Designing a nanobody against a YolD-like family protein

The target is a YolD-like family protein from Flavobacteriales: MQEVVKTKPQIIEKELIPQLKFPKELSHVQQEGLMEKLIEATKLGNIDHVKVAIVFEDSEGVKQVETTIWAAGLNYICLKGGMWLPIANIIKIETL

The starting nanobody, numbered sequentially along its chain: EVQLVESGGGLVQAGGSLRLSCVASGIGASLDQMAWYRQPPGNERDWVATIADEHIYYADSVKGRFTVSRDNAKNTLYLQMNSLEPEDTATYYCWDPDYDIWGQGTLVTVSS

Modelled complex:
Amino acid sequence: MQEVVKTKPQIIEKELIPQLKFPKELSHVQQEGLMEKLIEATKLGNIDHVKVAIVFEDSEGVKQVETTIWAAGLNYICLKGGMWLPIANIIKIETL
Amino acid sequence: EVQLVESGGGLVQAGGSLRLSCVASGIGASLDQMAWYRQPPGNERDWVATIADEHIYYADSVKGRFTVSRDNAKNTLYLQMNSLEPEDTATYYCWDPDYDIWGQGTLVTVSS
Repeated sequence: MQEVVKTKPQIIEKELIPQLKFPKELSHVQQEGLMEKLIEATKLGNIDHVKVAIVFEDSEGVKQVETTIWAAGLNYICLKGGMWLPIANIIKIETL
Repeated sequence: EVQLVESGGGLVQAGGSLRLSCVASGIGASLDQMAWYRQPPGNERDWVATIADEHIYYADSVKGRFTVSRDNAKNTLYLQMNSLEPEDTATYYCWDPDYDIWGQGTLVTVSS
């Protein structure tokens, strides 16, 4: 049973993402309409350089990065700086 | 099912140019979301460029010298490399993040 996020995410620098390990199954409920929100955030990031908070789960728990989204594909998003984050592990995004 | 094949690498003198190709094939293959990486000898892979639909982003070390383009009719992604420096010596890879598929790489050697 997936849970709603109730713990405070650990905020990390996006440059650490390539070192993280991601579980195959998310243990938290994904935000409703997440893909739609990622696409919109990508447009705002490309046009206006808008930053978002991205809450995700890796093998150690719930983490957060605060950055601009450059690309949103089928399975990954690209963050400013060239780091890629799997969408399957994203719990939610929020405007900053 | 998706396959990527890089080509166009070779030996070039500093200040020279090369154009690399990445041909994508297979059901579902597209050039909408792609990346170029490079691996210098004895080092880790370094990000070079991200292709995000109509937006293309470059690593600072290659801005102004490298240009990405696409030929959708040939399903081919290009990396035009100008003003090459010995530090650009690496195996260059294209990556399709939608399928997590890498090409085999093409070697670029820049001599002084």

All structures and outcomes here come from computed predictions, not from measurements of binding.

1. Is the Q33S candidate predicted to bind less or more avidly than the starting design? Less avidly. Binder Q33, in CDR1, only grazes target A71, A72 and G73, yet with serine the complex cannot be modelled reliably. Glutamine's longer reach may matter, although such light contacts do little to explain the loss.

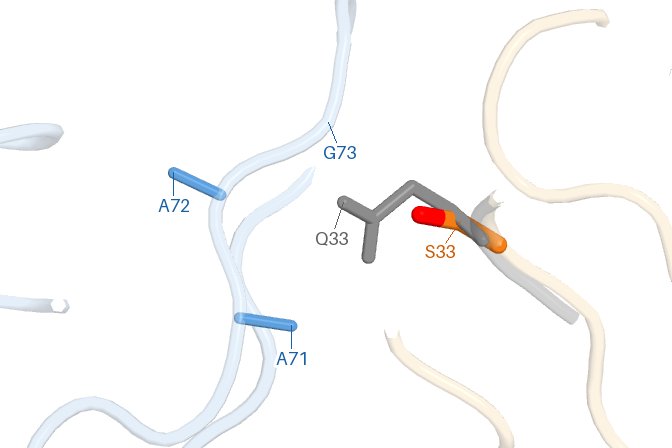
Q33S beside target A71, A72 and G73, with the old side chain gray, the new one orange and the target's residues blue. Each close-up shows one of several predicted models, with close polar atoms joined by dashes; only those that persist from model to model count as bonds in the text.

2. Is A52L expected to make a better, worse or equivalent binder? An equivalent one. In CDR2, alanine rests against target A71, and the larger leucine also reaches target W70. Binder W47 picks up target P18 and M83, while binder T50 trades contact with target C78 for a hydrogen bond to the backbone of target G82. The rearrangement brings no net gain, so the starting design stays.

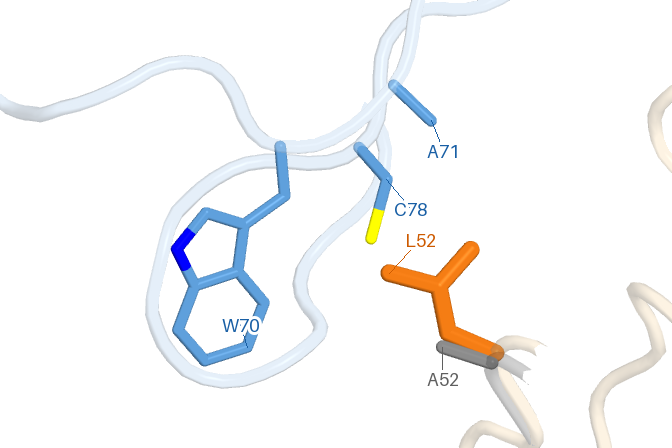
A52L with target W70, A71 and C78, the old binder superimposed on the new pose.

3. Would the D53G candidate be expected to outcompete the starting design? Plausibly not; they look evenly matched. Neither aspartate nor glycine at this CDR2 position keeps steady contact with the target, which suggests that the side chain is dispensable. New hydrogen bonds from binder Q33 to the backbone of target A72, and from binder Y37 to target W84, do not tip the balance.

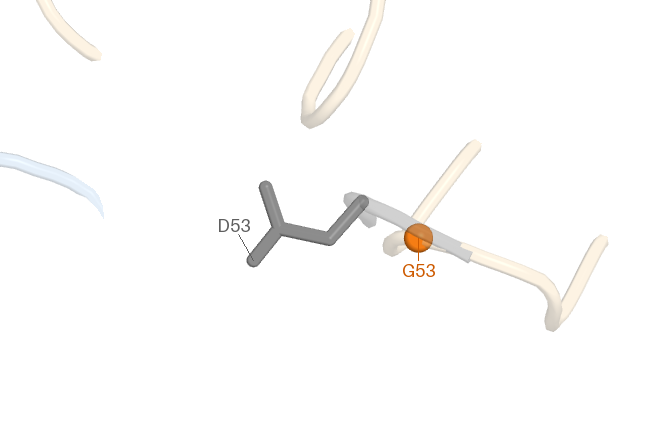
D53G, with no target residue near enough to be drawn.

4. How does D98F affect the modelled bound state? It destabilises it. Binder D98, in CDR3, lies against target L74 and hydrogen-bonds to that residue's backbone, while its own backbone bonds to target N75. Phenylalanine yields no dependable pose. An entirely nonpolar side chain may be a poor match for this loop and its exposed backbone groups.

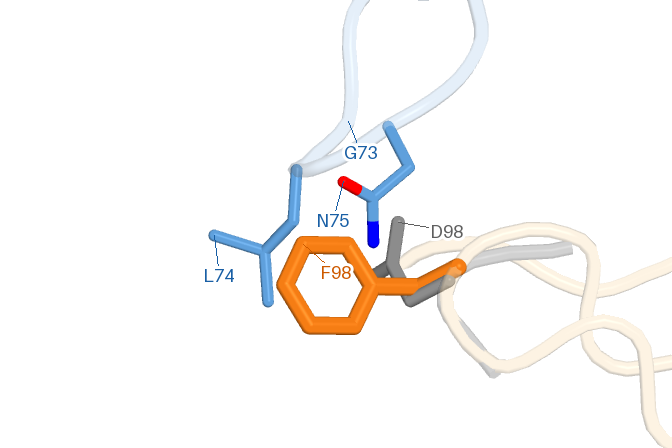
D98F with target G73, L74 and N75, the candidate superimposed on the earlier design's pose.

5. What is the predicted verdict on Y57L? Neutral. The CDR2 tyrosine hydrogen-bonds to target N46 and leans on target W70. Leucine cannot make that bond, but keeps W70 and adds target G81. Binder W47 lets go of target G81 and G82, binder T50 moves from target C78 to G82, and binder Q33 reaches target W84. The tyrosine's hydrogen bond seems replaceable.

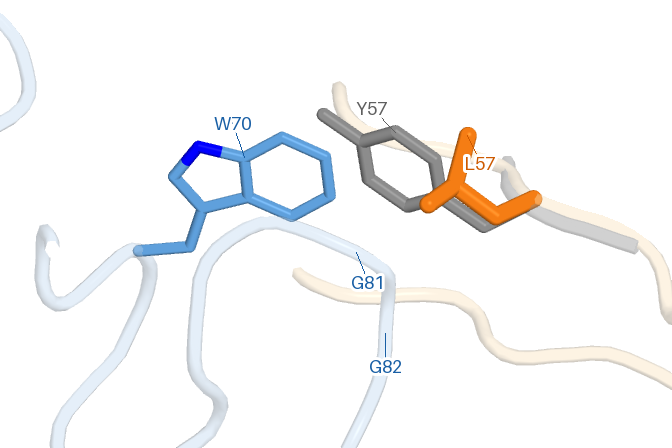
Y57L with target W70, G81 and G82, the old binder superimposed on the new pose.

6. If a candidate differs from the starting design only by D98Y, how does its predicted affinity compare? It is higher, and this becomes the best design so far. Tyrosine gives up aspartate's hydrogen bond to target L74, but covers both G73 and L74 and keeps the backbone bond to target N75. Binder Q33 gains target W84, and binder T50 shifts from target C78 to G82. Since phenylalanine fared worse here, the hydroxyl presumably matters, perhaps by letting the ring's tip face water.

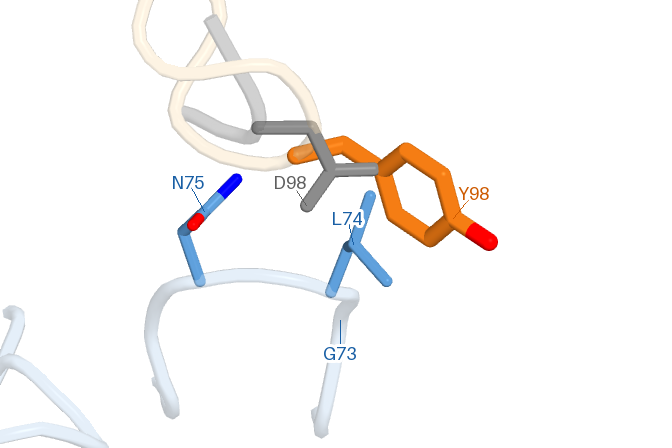
D98Y with target G73, L74 and N75.

7. With Y98 in place, is A52L predicted to bind less or more avidly than the best design so far? Much less avidly. Binder A52 now sits against target C78 and W84, instead of A71, and leucine leaves no credible model of the complex. The space probably suits only a small side chain in this arrangement, which would explain why the same change was tolerated in the starting design.

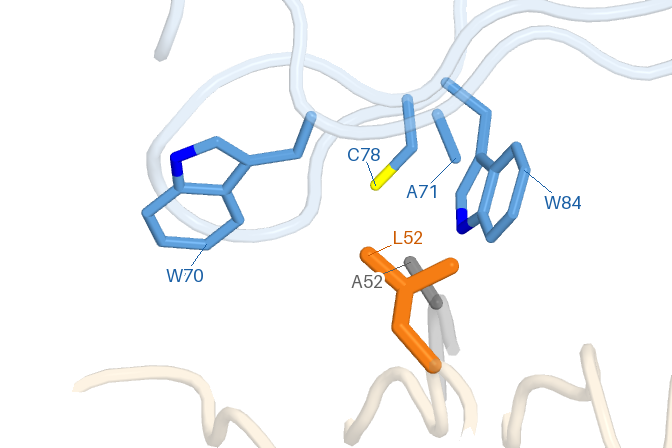
A52L with target W70, A71, C78 and W84.

8. Should A35L + Y57S give a better, worse or equivalent binder? A far worse one, by prediction. Binder A35, in CDR1, just brushes target W84, while binder Y57 lies against target W70 and G81. With both changed, no reliable pose emerges. Leucine might crowd the site and serine gives up the ring's contacts, but this candidate cannot separate the two effects.

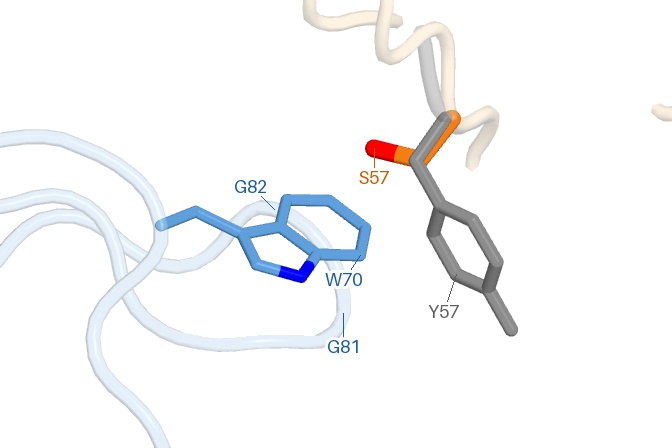
Y57S with target W70, G81 and G82, the candidate superimposed on the earlier design's pose.

9. Would I51P + P97D be expected to outcompete the best design so far? No, it would plausibly lose. In CDR2, P51 lacks isoleucine's faint contact with target W84. In CDR3, proline touched target Y76 and W84; aspartate leaves W84 and hydrogen-bonds to the backbone of target L74, N75 and Y76. Meanwhile, binder T50 loses its hydrogen bonds to target G82 and W84. The new bonds apparently do not compensate, though either change could be responsible.

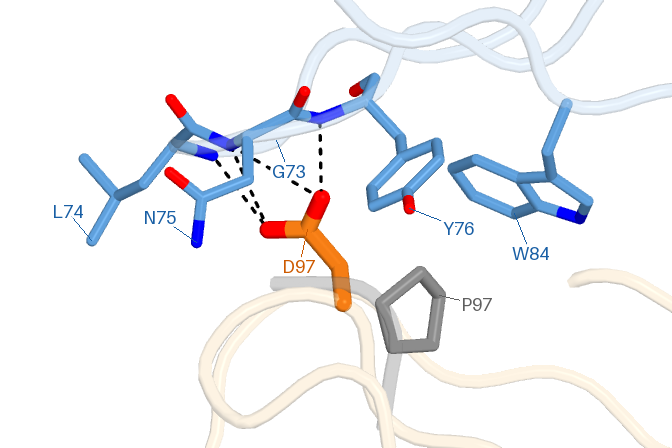
P97D with target G73, L74, N75, Y76 and W84.

10. What does I51E do to the modelled bound state? It strongly destabilises it, leaving no trustworthy pose. Binder I51 hardly meets target W84, so direct contact explains little. Isoleucine at this position usually faces into the nanobody, and a charge there may disturb the support for CDR2.

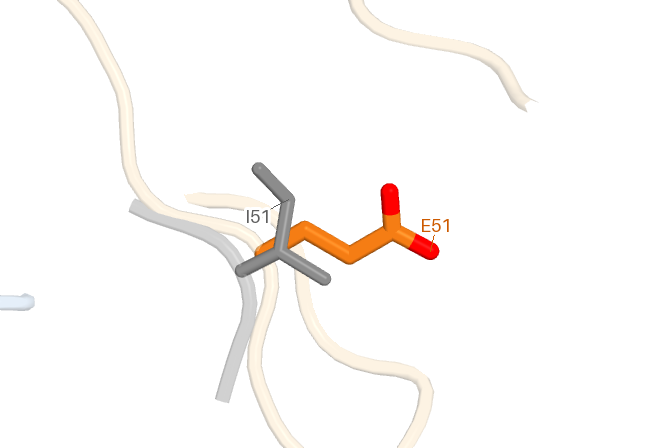
I51E, the candidate superimposed on the earlier design's pose, with no target residue near enough to be drawn.

11. What is the predicted verdict on Y57G? Highly beneficial, so the best design so far now carries D98Y + Y57G. Tyrosine pressed against target W70 and G81, whereas glycine only skims W70, G81 and G82. Binder W47, in the framework, gains target P18 and M83. Removing the side chain may let the surfaces settle together, or give the backbone useful freedom. The W47 contacts alone are unlikely to be the whole reason, since they also appeared in the second candidate without benefit.

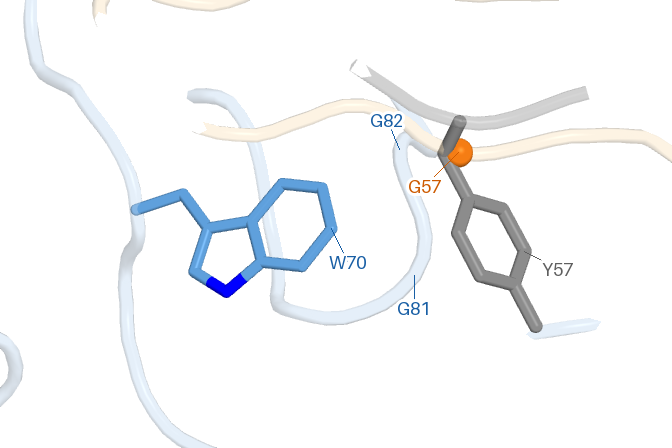
Y57G with target W70, G81 and G82.

12. Imagine the best design so far with only H55R added: how would its predicted affinity compare? It would be lower. At this CDR2 position, both histidine and arginine hydrogen-bond to target N46 and lie against target W70. The losses are elsewhere: binder Q33 parts from target W84, and binder A52 from target C78 and W84. The longer arginine may preserve its own contacts by displacing its neighbours.

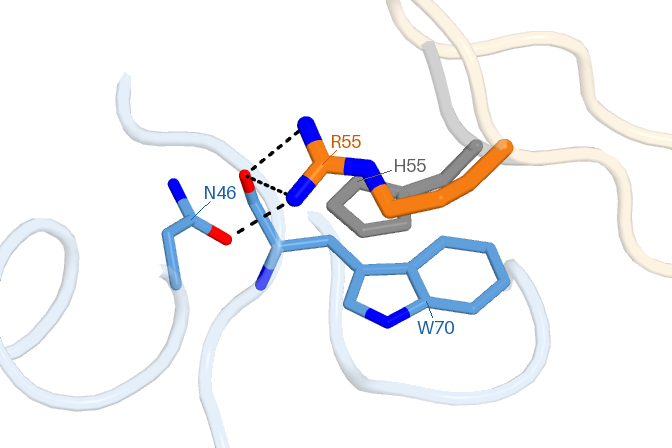
H55R with target N46 and W70.

13. Is D53L + P97R predicted to bind less or more avidly than the best design so far? Far less avidly. Binder D53 grazes target A71, and leucine adds only a light touch on target W70. Arginine keeps proline's contacts with target Y76 and W84, but binder W95, also in CDR3, loses both. The long, charged side chain may push W95 off those rings, although the leucine's share is unknown.

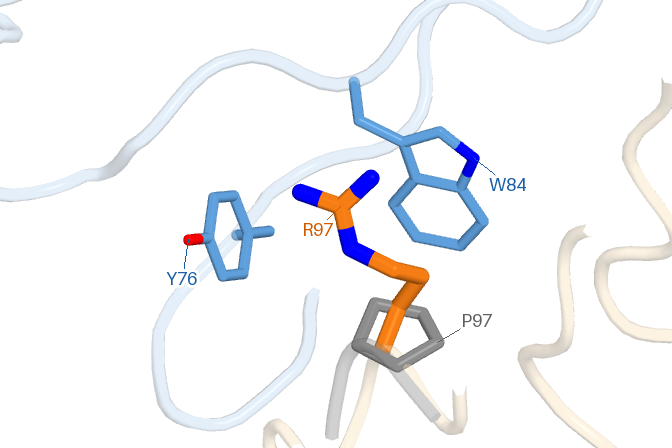
P97R with target Y76 and W84.

14. Is Q33M + G57Y expected to make a better, worse or equivalent binder? A much worse one. Methionine keeps glutamine's contact with target W84 and spreads onto target A71, A72 and G73. The restored tyrosine again meets target W70 and G81, while binder W47 loses target P18 and M83, and binder A52 loses W84. Undoing the favorable glycine is a likely cause, so methionine cannot be judged separately.

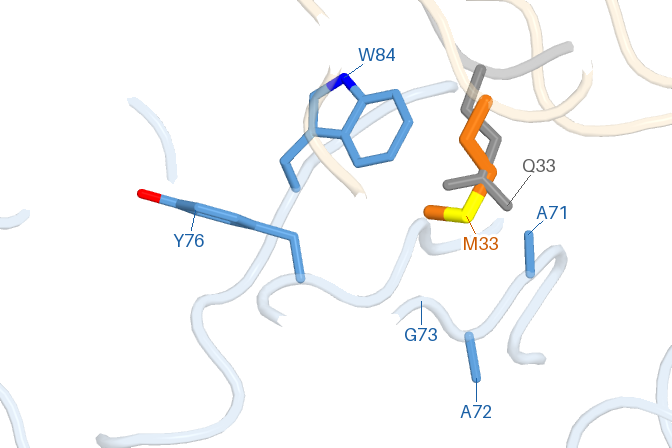
Q33M with target A71, A72, G73, Y76 and W84.

15. Would P97F be expected to outcompete the best design so far? No, it would plausibly lose by a wide margin. Proline fits against target Y76 and W84, but phenylalanine only glances off target A71 and Y76. Binder Q33 and A52 both lose W84, and binder Y98 loses its backbone bond to target N75. The ring seems too bulky for the space and may pry the interface open.

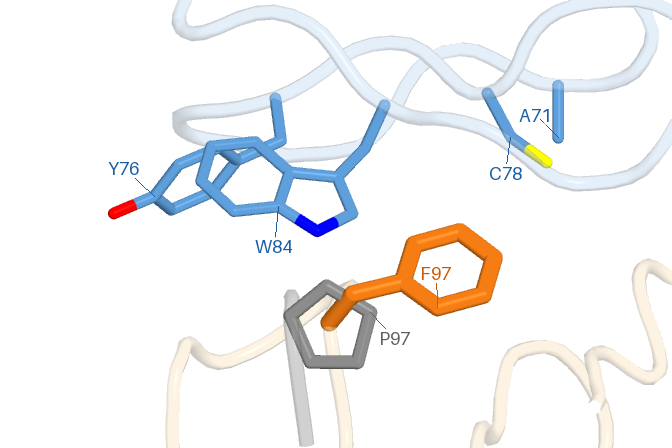
P97F with target A71, Y76, C78 and W84.

16. How does I56D + P97A affect the modelled bound state? It stabilises it, and both changes are kept. At binder position 56, in CDR2, isoleucine and aspartate alike only brush target W70. At 97, alanine retains proline's contact with target W84 but gives up Y76. A small residue may fit more easily there, and aspartate may suit an exposed position, but the contacts do not explain the gain and neither change is tested alone.

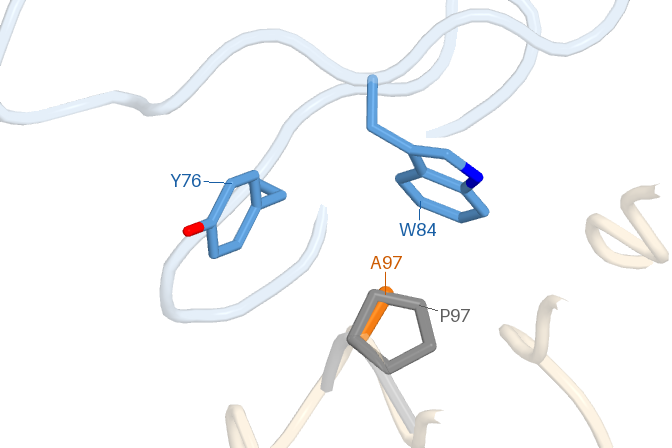
P97A with target Y76 and W84.

The best design overall carries I56D + Y57G + P97A + D98Y. It has a confidently modelled interface and is predicted to bind far better than the starting design.

Its sequence: EVQLVESGGGLVQAGGSLRLSCVASGIGASLDQMAWYRQPPGNERDWVATIADEHDGYADSVKGRFTVSRDNAKNTLYLQMNSLEPEDTATYYCWDAYYDIWGQGTLVTVSS

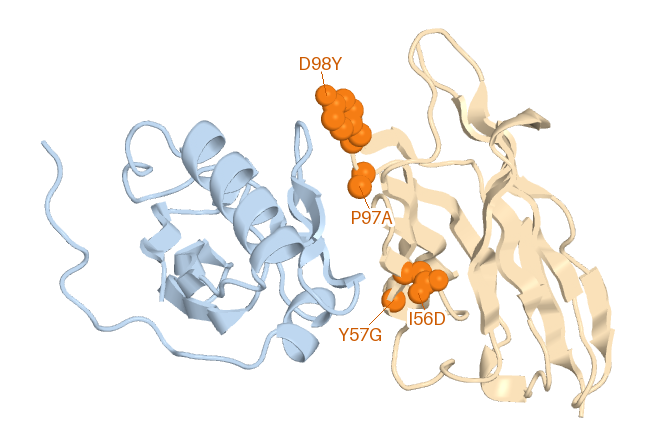
The whole final complex, with the target pale blue, the binder pale orange and the side chains that differ from the start as orange spheres.

The predictions favor a binder that fits closely around target W84, using Q33, T50, A52, W95 and A97. Small side chains suit 52 and 97, while the hydroxyl-bearing T50 supplies hydrogen bonds to target W84 and the backbone of G82. Aromatic residues cover the flanks: binder W47 on target P18, G82 and M83, W95 on target Y76, and Y98 on target G73 and L74, with a backbone bond to N75. Binder H55 links target N46 and W70, and glycine is the best residue tried at 57. Binder E44 adds a salt bridge to target K21, and binder D100 touches target N75 and Y76, though neither is varied here.

The predictions argue against serine at binder position 33, glutamate at 51, arginine at 55, phenylalanine at 97 or 98, and leucine at 52 once Y98 is present. Aspartate and arginine at 97 are suspect too, but appear only in paired changes. Overall, the models favor leaving room for the target's aromatic side chains over adding bulk against them.